User: The target is an HPt domain-containing protein from Flavobacteriales.

Target sequence: MEMHPRFDQYDAIFGDDPQAYQEFLEALEATLIKSKRNLLEAAAAQDWNVISATRHSLKPTMTLLGAEPVNDLLHQWRPSMSALDPSALDAMLSLVLDAIADKKAKTA

Starting nanobody, numbered sequentially along the chain: QVQLVESGGGLVQAGGSLRLSCAASGFTLSGFIPWWYRQAPGKEREWVAAIMAGMDITWYADSVKGRFTISRDNAKNTVYLQMNSLKPEDTAVYYCNVRGFVRGGRYYNYWGQGTQVTVSA

All structures and binding effects here come from computed models of the complex, not from measurements.

Trial 1 combines I33L, R99S, F101I and Y107L. Binder I33 and R99 rest on target I13, whose backbone R99 also hydrogen-bonds. F101 lies against target Q9, A12, I13 and L64, while Y107 grazes A12 and I13. What happens?

Reply: Predicted affinity falls sharply, and no reliable binding pose emerges. All four swaps surround target I13, so that patch may be sensitive, but none can be singled out.

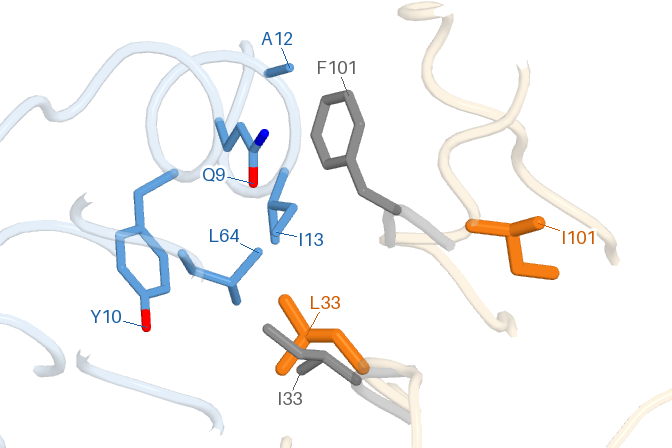
F101I and I33L overlaid on the earlier pose near target Q9, A12, I13 and L64, with old side chains gray, new ones orange and target residues blue. Dashes in these pictures mark polar contacts in a single prediction; the discussion ignores those that don't recur across predictions.

User: Trial 2 makes I33P, M55P, I57A and Y107F. Binder I33 and Y107 sit by target I13. In CDR2, M55 meets target T31, S57, L58 and T61, and I57 meets F24, A27, L28 and T31.

Reply: This set is expected to hurt badly. The model cannot place the binder with confidence. Prolines may distort the loops and alanine gives up hydrophobic surface, though the effects cannot be separated.

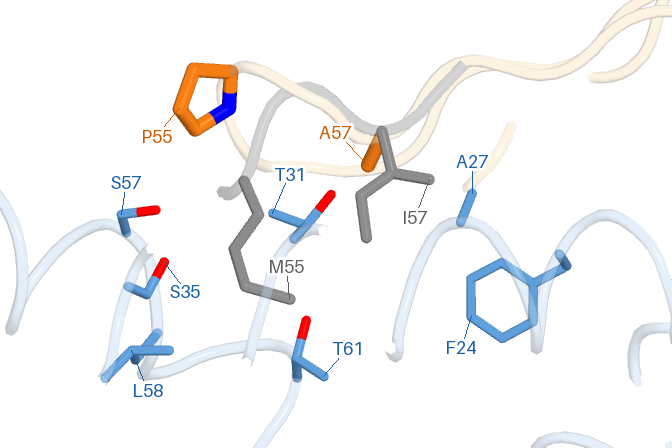
M55P and I57A overlaid on the earlier pose near target F24, A27, T31, L58 and T61.

User: Trial 3 is I57Y alone, replacing the isoleucine against target F24, A27, L28 and T31.

Reply: It is predicted to destabilize the complex greatly, leaving the pose uncertain. A tyrosine ring is probably too bulky for this spot on the target helix.

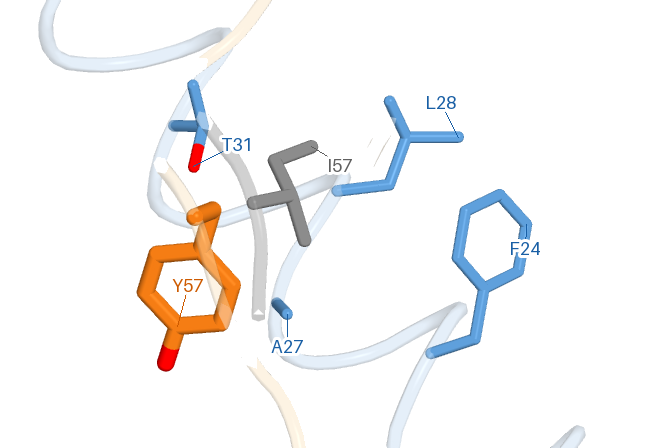
I57Y beside target F24, A27, L28 and T31.

User: Trial 4 is M52L in CDR2, where the methionine touches target Y10 and F24.

Reply: Predicted affinity rises, and M52L enters the baseline. Leucine keeps F24 but not Y10. Elsewhere, binder I33 gains target F14, and R99 stops packing against I13. A shorter, less flexible hydrophobic side chain may settle more easily against F24.

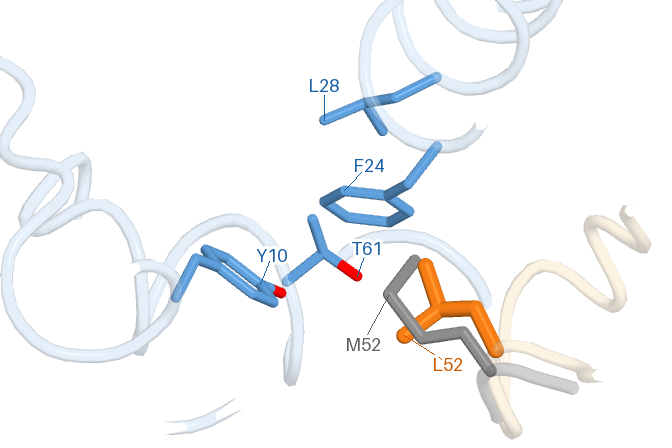
M52L beside target Y10, F24, L28 and T61.

User: Trial 5 is G105N, at a CDR3 glycine that only brushes target Q9.

Reply: Predicted affinity is essentially unchanged, so the baseline keeps glycine. Asparagine is just as marginal against Q9, suggesting that this position lies at the rim.

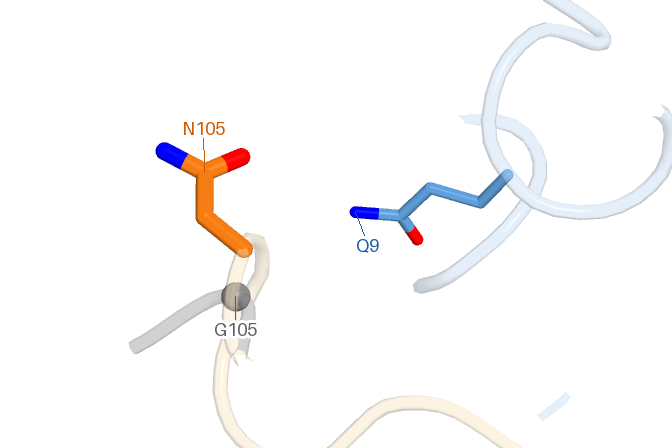
G105N beside target Q9.

User: Trial 6 is R99L. This CDR3 arginine hydrogen-bonds to the backbone of target I13.

Reply: The swap is expected to hurt severely, and no dependable pose remains. Leucine's side chain cannot donate a hydrogen bond, which may leave the loop without an anchor.

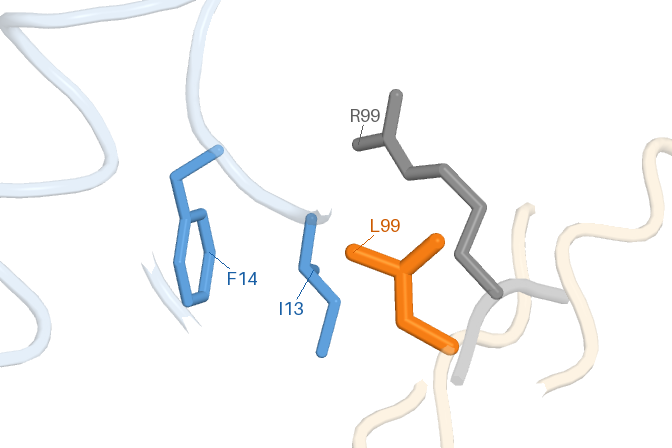
R99L beside target I13 and F14.

User: Trial 7 is T58V, at a CDR2 threonine with no lasting target contact.

Reply: Predicted affinity falls. Valine makes no lasting contact either, so the interface does not explain the result. The threonine hydroxyl might help the binder hold its own shape.

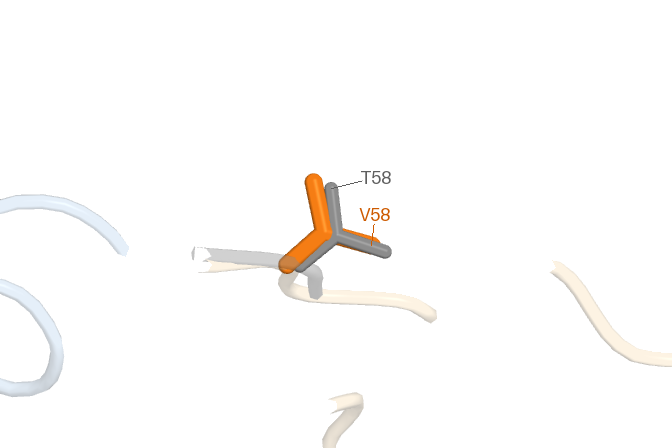
T58V, with no target residue near enough to draw.

User: Trial 8 is I33T in CDR1, where the isoleucine now leans on target F14.

Reply: A large fall in affinity is predicted, with no trustworthy pose. Threonine keeps the branching but is smaller and polar, probably a poor match for a phenylalanine ring.

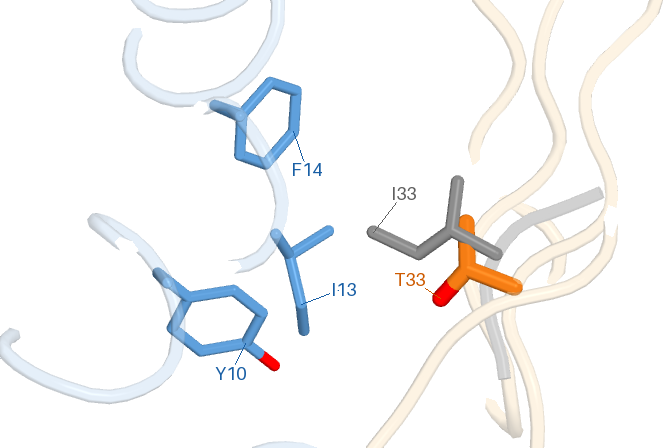
I33T beside target Y10, I13 and F14.

User: Trial 9 joins S30T, I33L, G54N and F101M. Binder S30 skims target P60, and G54 skims S57. I33 rests on target F14, and F101 on Q9, A12 and I13.

Reply: Together they are predicted to destabilize the complex strongly, and its arrangement becomes unclear. Reshaping the packing residues I33 and F101 is a plausible cause, but the peripheral swaps could also contribute.

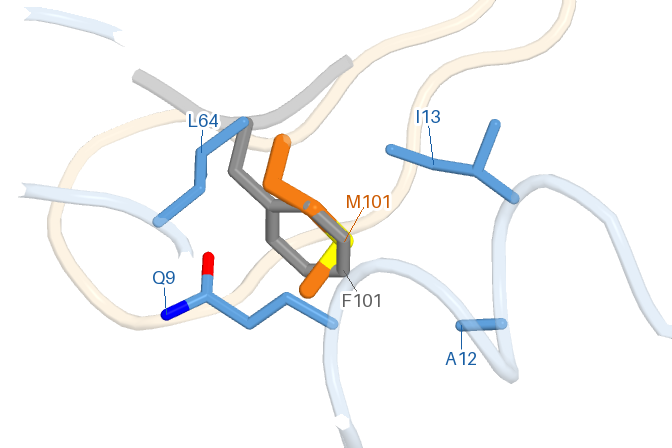
F101M beside target Q9, A12, I13 and L64.

User: Trial 10 is R99M, again at the arginine bonded to the backbone of target I13.

Reply: Predicted affinity drops steeply, without a settled pose. Methionine is long and flexible but, like leucine, lacks the charged, hydrogen-bonding tip. That tip appears to be what matters.

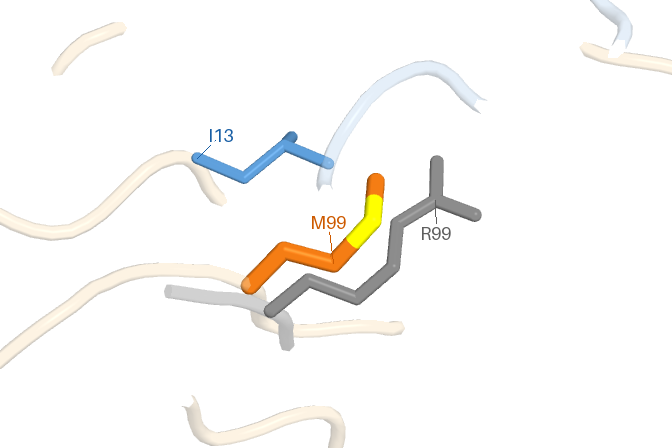
R99M beside target I13.

User: Trial 11 is F101L, at the CDR3 ring covering target Q9, A12 and I13.

Reply: This is expected to hurt a great deal, and the model finds no convincing fit. Leucine is still hydrophobic, so the patch seems to need phenylalanine's broad, flat face.

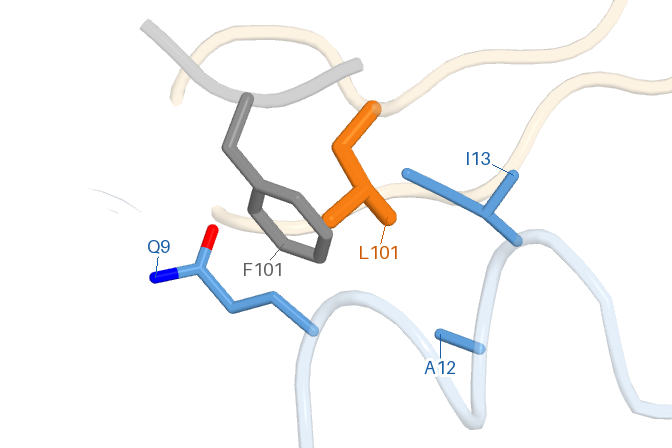
F101L beside target Q9, A12 and I13.

User: Trial 12 is I57V. In the baseline, this isoleucine contacts target A27, L28 and T31.

Reply: The swap is predicted to stabilize the complex, and it joins M52L in the baseline. Valine keeps the same partners, while binder M55 also reaches target L32. Trimming a carbon may let CDR2 sit closer, consistent with the poor result for bulky tyrosine.

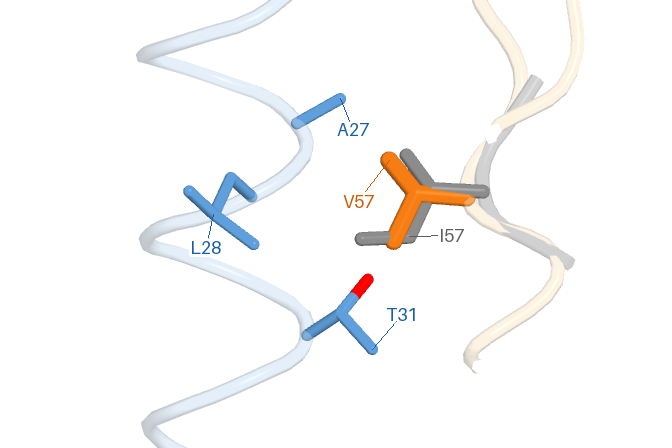
I57V beside target A27, L28 and T31.

User: Trial 13 is F101S, another swap of the ring on target Q9, A12 and I13.

Reply: Predicted affinity falls a long way, and the pose is unresolved. Small, polar serine covers even less than leucine, probably leaving target A12 and I13 exposed.

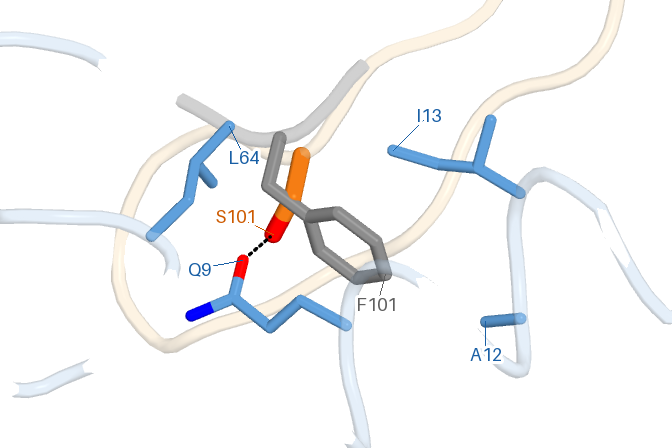
F101S beside target Q9, A12, I13 and L64.

User: Trial 14 is Y108G, at a CDR3 tyrosine that makes no consistent contact with the target.

Reply: It is predicted to destabilize the complex substantially. Glycine also stays clear of the target, so contacts offer no explanation. Exchanging a large ring for a flexible residue may loosen CDR3.

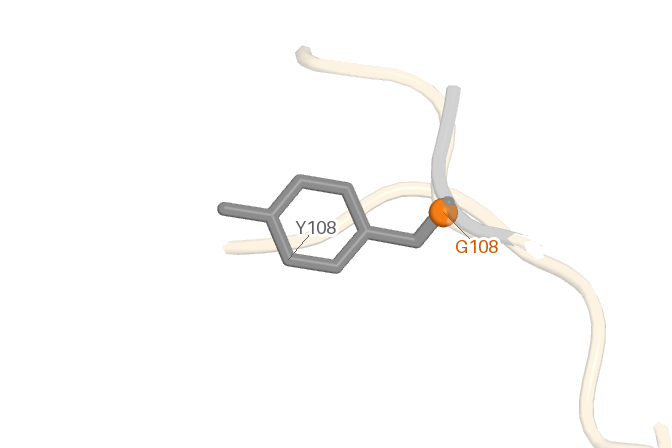
Y108G, with no target residue near enough to draw.

User: Trial 15 combines I33M, R99A, F101Y and Y107H. Binder I33 meets target F14, and F101 meets Q9, A12 and I13. R99 now only grazes target I13, while Y107 presses against it.

Reply: The combination is expected to hurt heavily, and no credible pose results. Removing R99 could be enough, given the earlier single swaps, so this says little about whether F101Y alone would be tolerated.

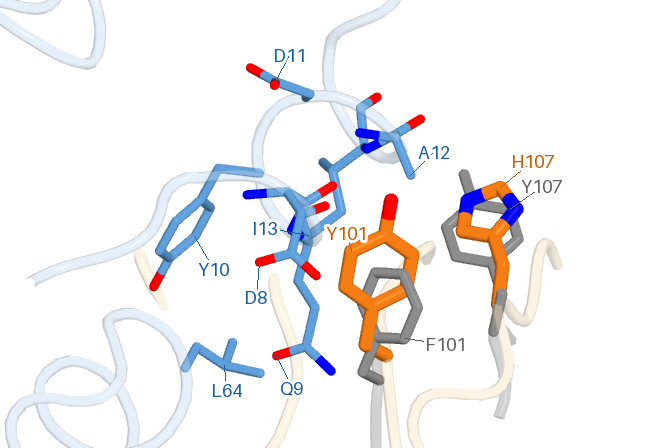
F101Y and Y107H overlaid on the earlier pose near target Q9, Y10, A12, I13 and L64.

User: Trial 16 is Y107F alone, at the CDR3 tyrosine lying on target I13.

Reply: Predicted affinity falls. Phenylalanine still lies on I13, so the contacts do not account for the loss. The hydroxyl may suit a partly exposed position or help organize the loop.

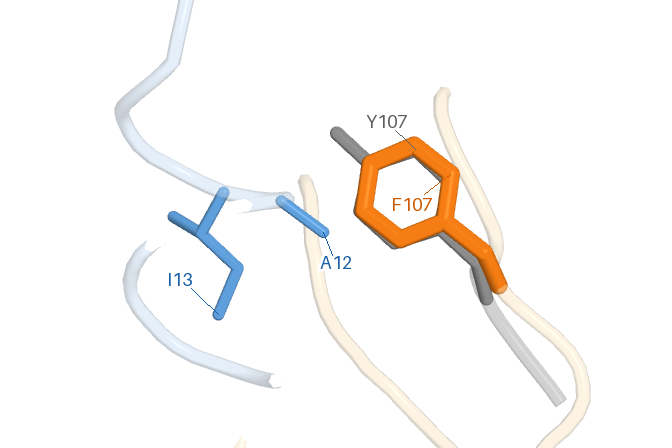
Y107F beside target A12 and I13.

User: Trial 17 is M55H. The methionine nestles among target L28, T31, L32, L58 and T61, and its backbone hydrogen-bonds to that of target S57.

Reply: The complex is predicted to be greatly destabilized, with no clear pose. A rigid, polar ring probably cannot adapt to this leucine-rich pocket as methionine does.

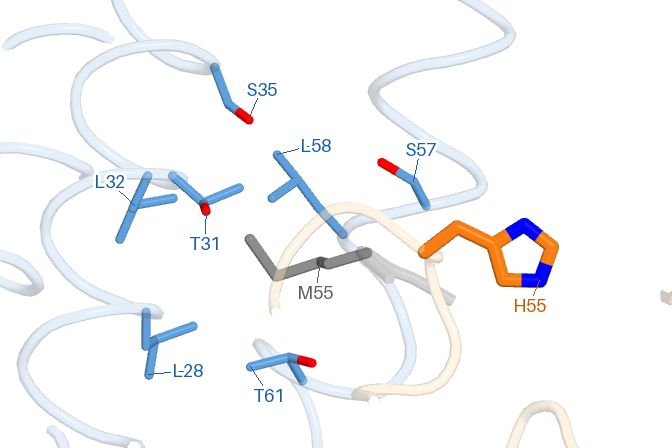
M55H overlaid on the earlier pose near target L28, T31, L32, S57, L58 and T61.

User: Trial 18 makes G31L, I33L, W35V and V57R. Binder G31 brushes target P60 and L64, I33 meets F14, W35 meets F14 and A20, and V57 meets A27, L28 and T31.

Reply: Predicted affinity plunges, and the binder's placement is in doubt. Losing the tryptophan ring or forcing arginine into a snug, mostly nonpolar site could each be costly, but neither is tried alone.

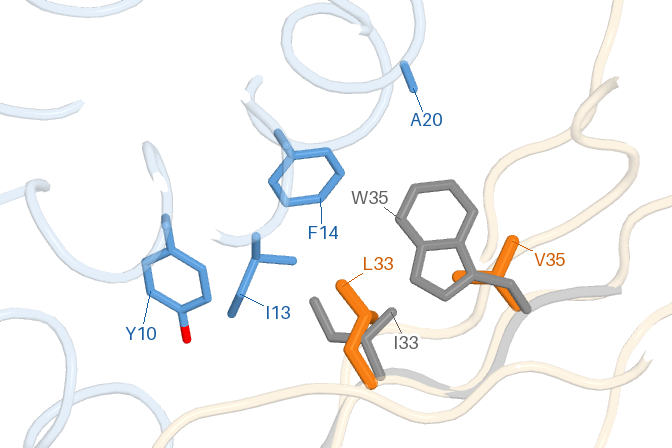
I33L and W35V overlaid on the earlier pose near target Y10, I13, F14 and A20.

User: Trial 19 combines S30D, G31D, G54A and N109E. Binder S30 lightly touches target P60, G31 skims P60 and L64, and G54 skims S57. N109 has no lasting target contact.

Reply: This set is expected to help, and all four swaps enter the baseline. Binder A54 packs against target P60, D30 grazes H56 and P60, D31 grazes P60, and E109 stays clear.

In CDR3, R99 regains its hydrogen bond to the backbone of target I13, F101 reaches L64 again, and the G104 backbone bonds to Q9. Binder M55 loses target L32 and its backbone bond to S57. The added methyl against P60 and a better-seated CDR3 may explain the gain, but no single swap can take the credit.

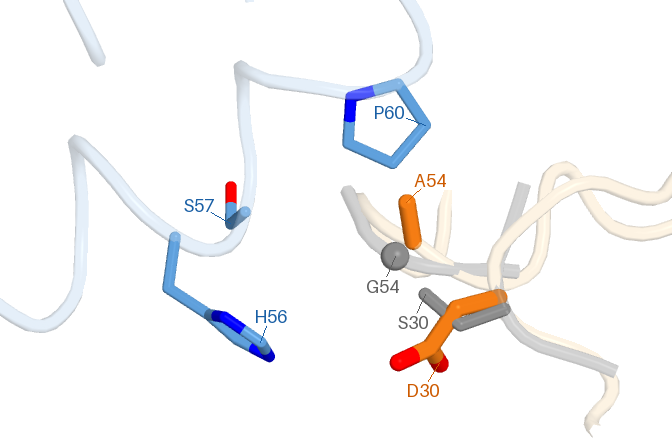
G54A and S30D beside target H56, S57 and P60.

User: Which design is best overall, and what does this target want from a binder?

Reply: The best carries S30D, G31D, M52L, G54A, I57V and N109E. Its predicted affinity is far above that of the start, and its interface is modelled with confidence.

Final sequence: QVQLVESGGGLVQAGGSLRLSCAASGFTLDDFIPWWYRQAPGKEREWVAAILAAMDVTWYADSVKGRFTISRDNAKNTVYLQMNSLKPEDTAVYYCNVRGFVRGGRYYEYWGQGTQVTVSA

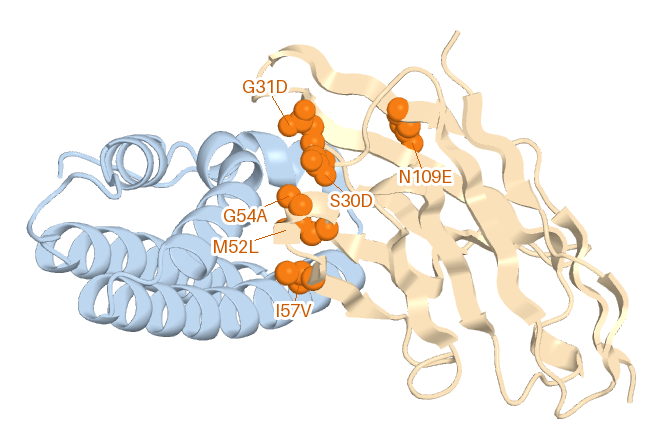
The whole final complex, with the target pale blue, the binder pale orange and side chains that differ from the start as orange spheres.

The predictions favor closely fitted hydrophobic side chains on the target's helices. In CDR2, that means leucine at 52 against target F24, flexible methionine at 55 among L28, T31, L58 and T61, and compact valine at 57 against A27, L28 and T31. Around target I13 and F14, they favor binder I33, the ring of F101, tyrosine at 107, and arginine at 99 to hydrogen-bond with the I13 backbone.

Binder W35, W47 and W59 cover target F14, A20 and F24 between them, and K65 forms a salt bridge with target E23, though none of these is swapped alone. The rim appears more forgiving, accepting asparagine at 105 and, as a group, alanine at 54 with acidic residues at 30, 31 and 109.

The predictions argue against bulk at 57, polar replacements at 33 or 55, smaller side chains at 101, and nonpolar ones at 99. They also favor keeping binder T58 and Y108, which seem to matter even without steady contact with the target.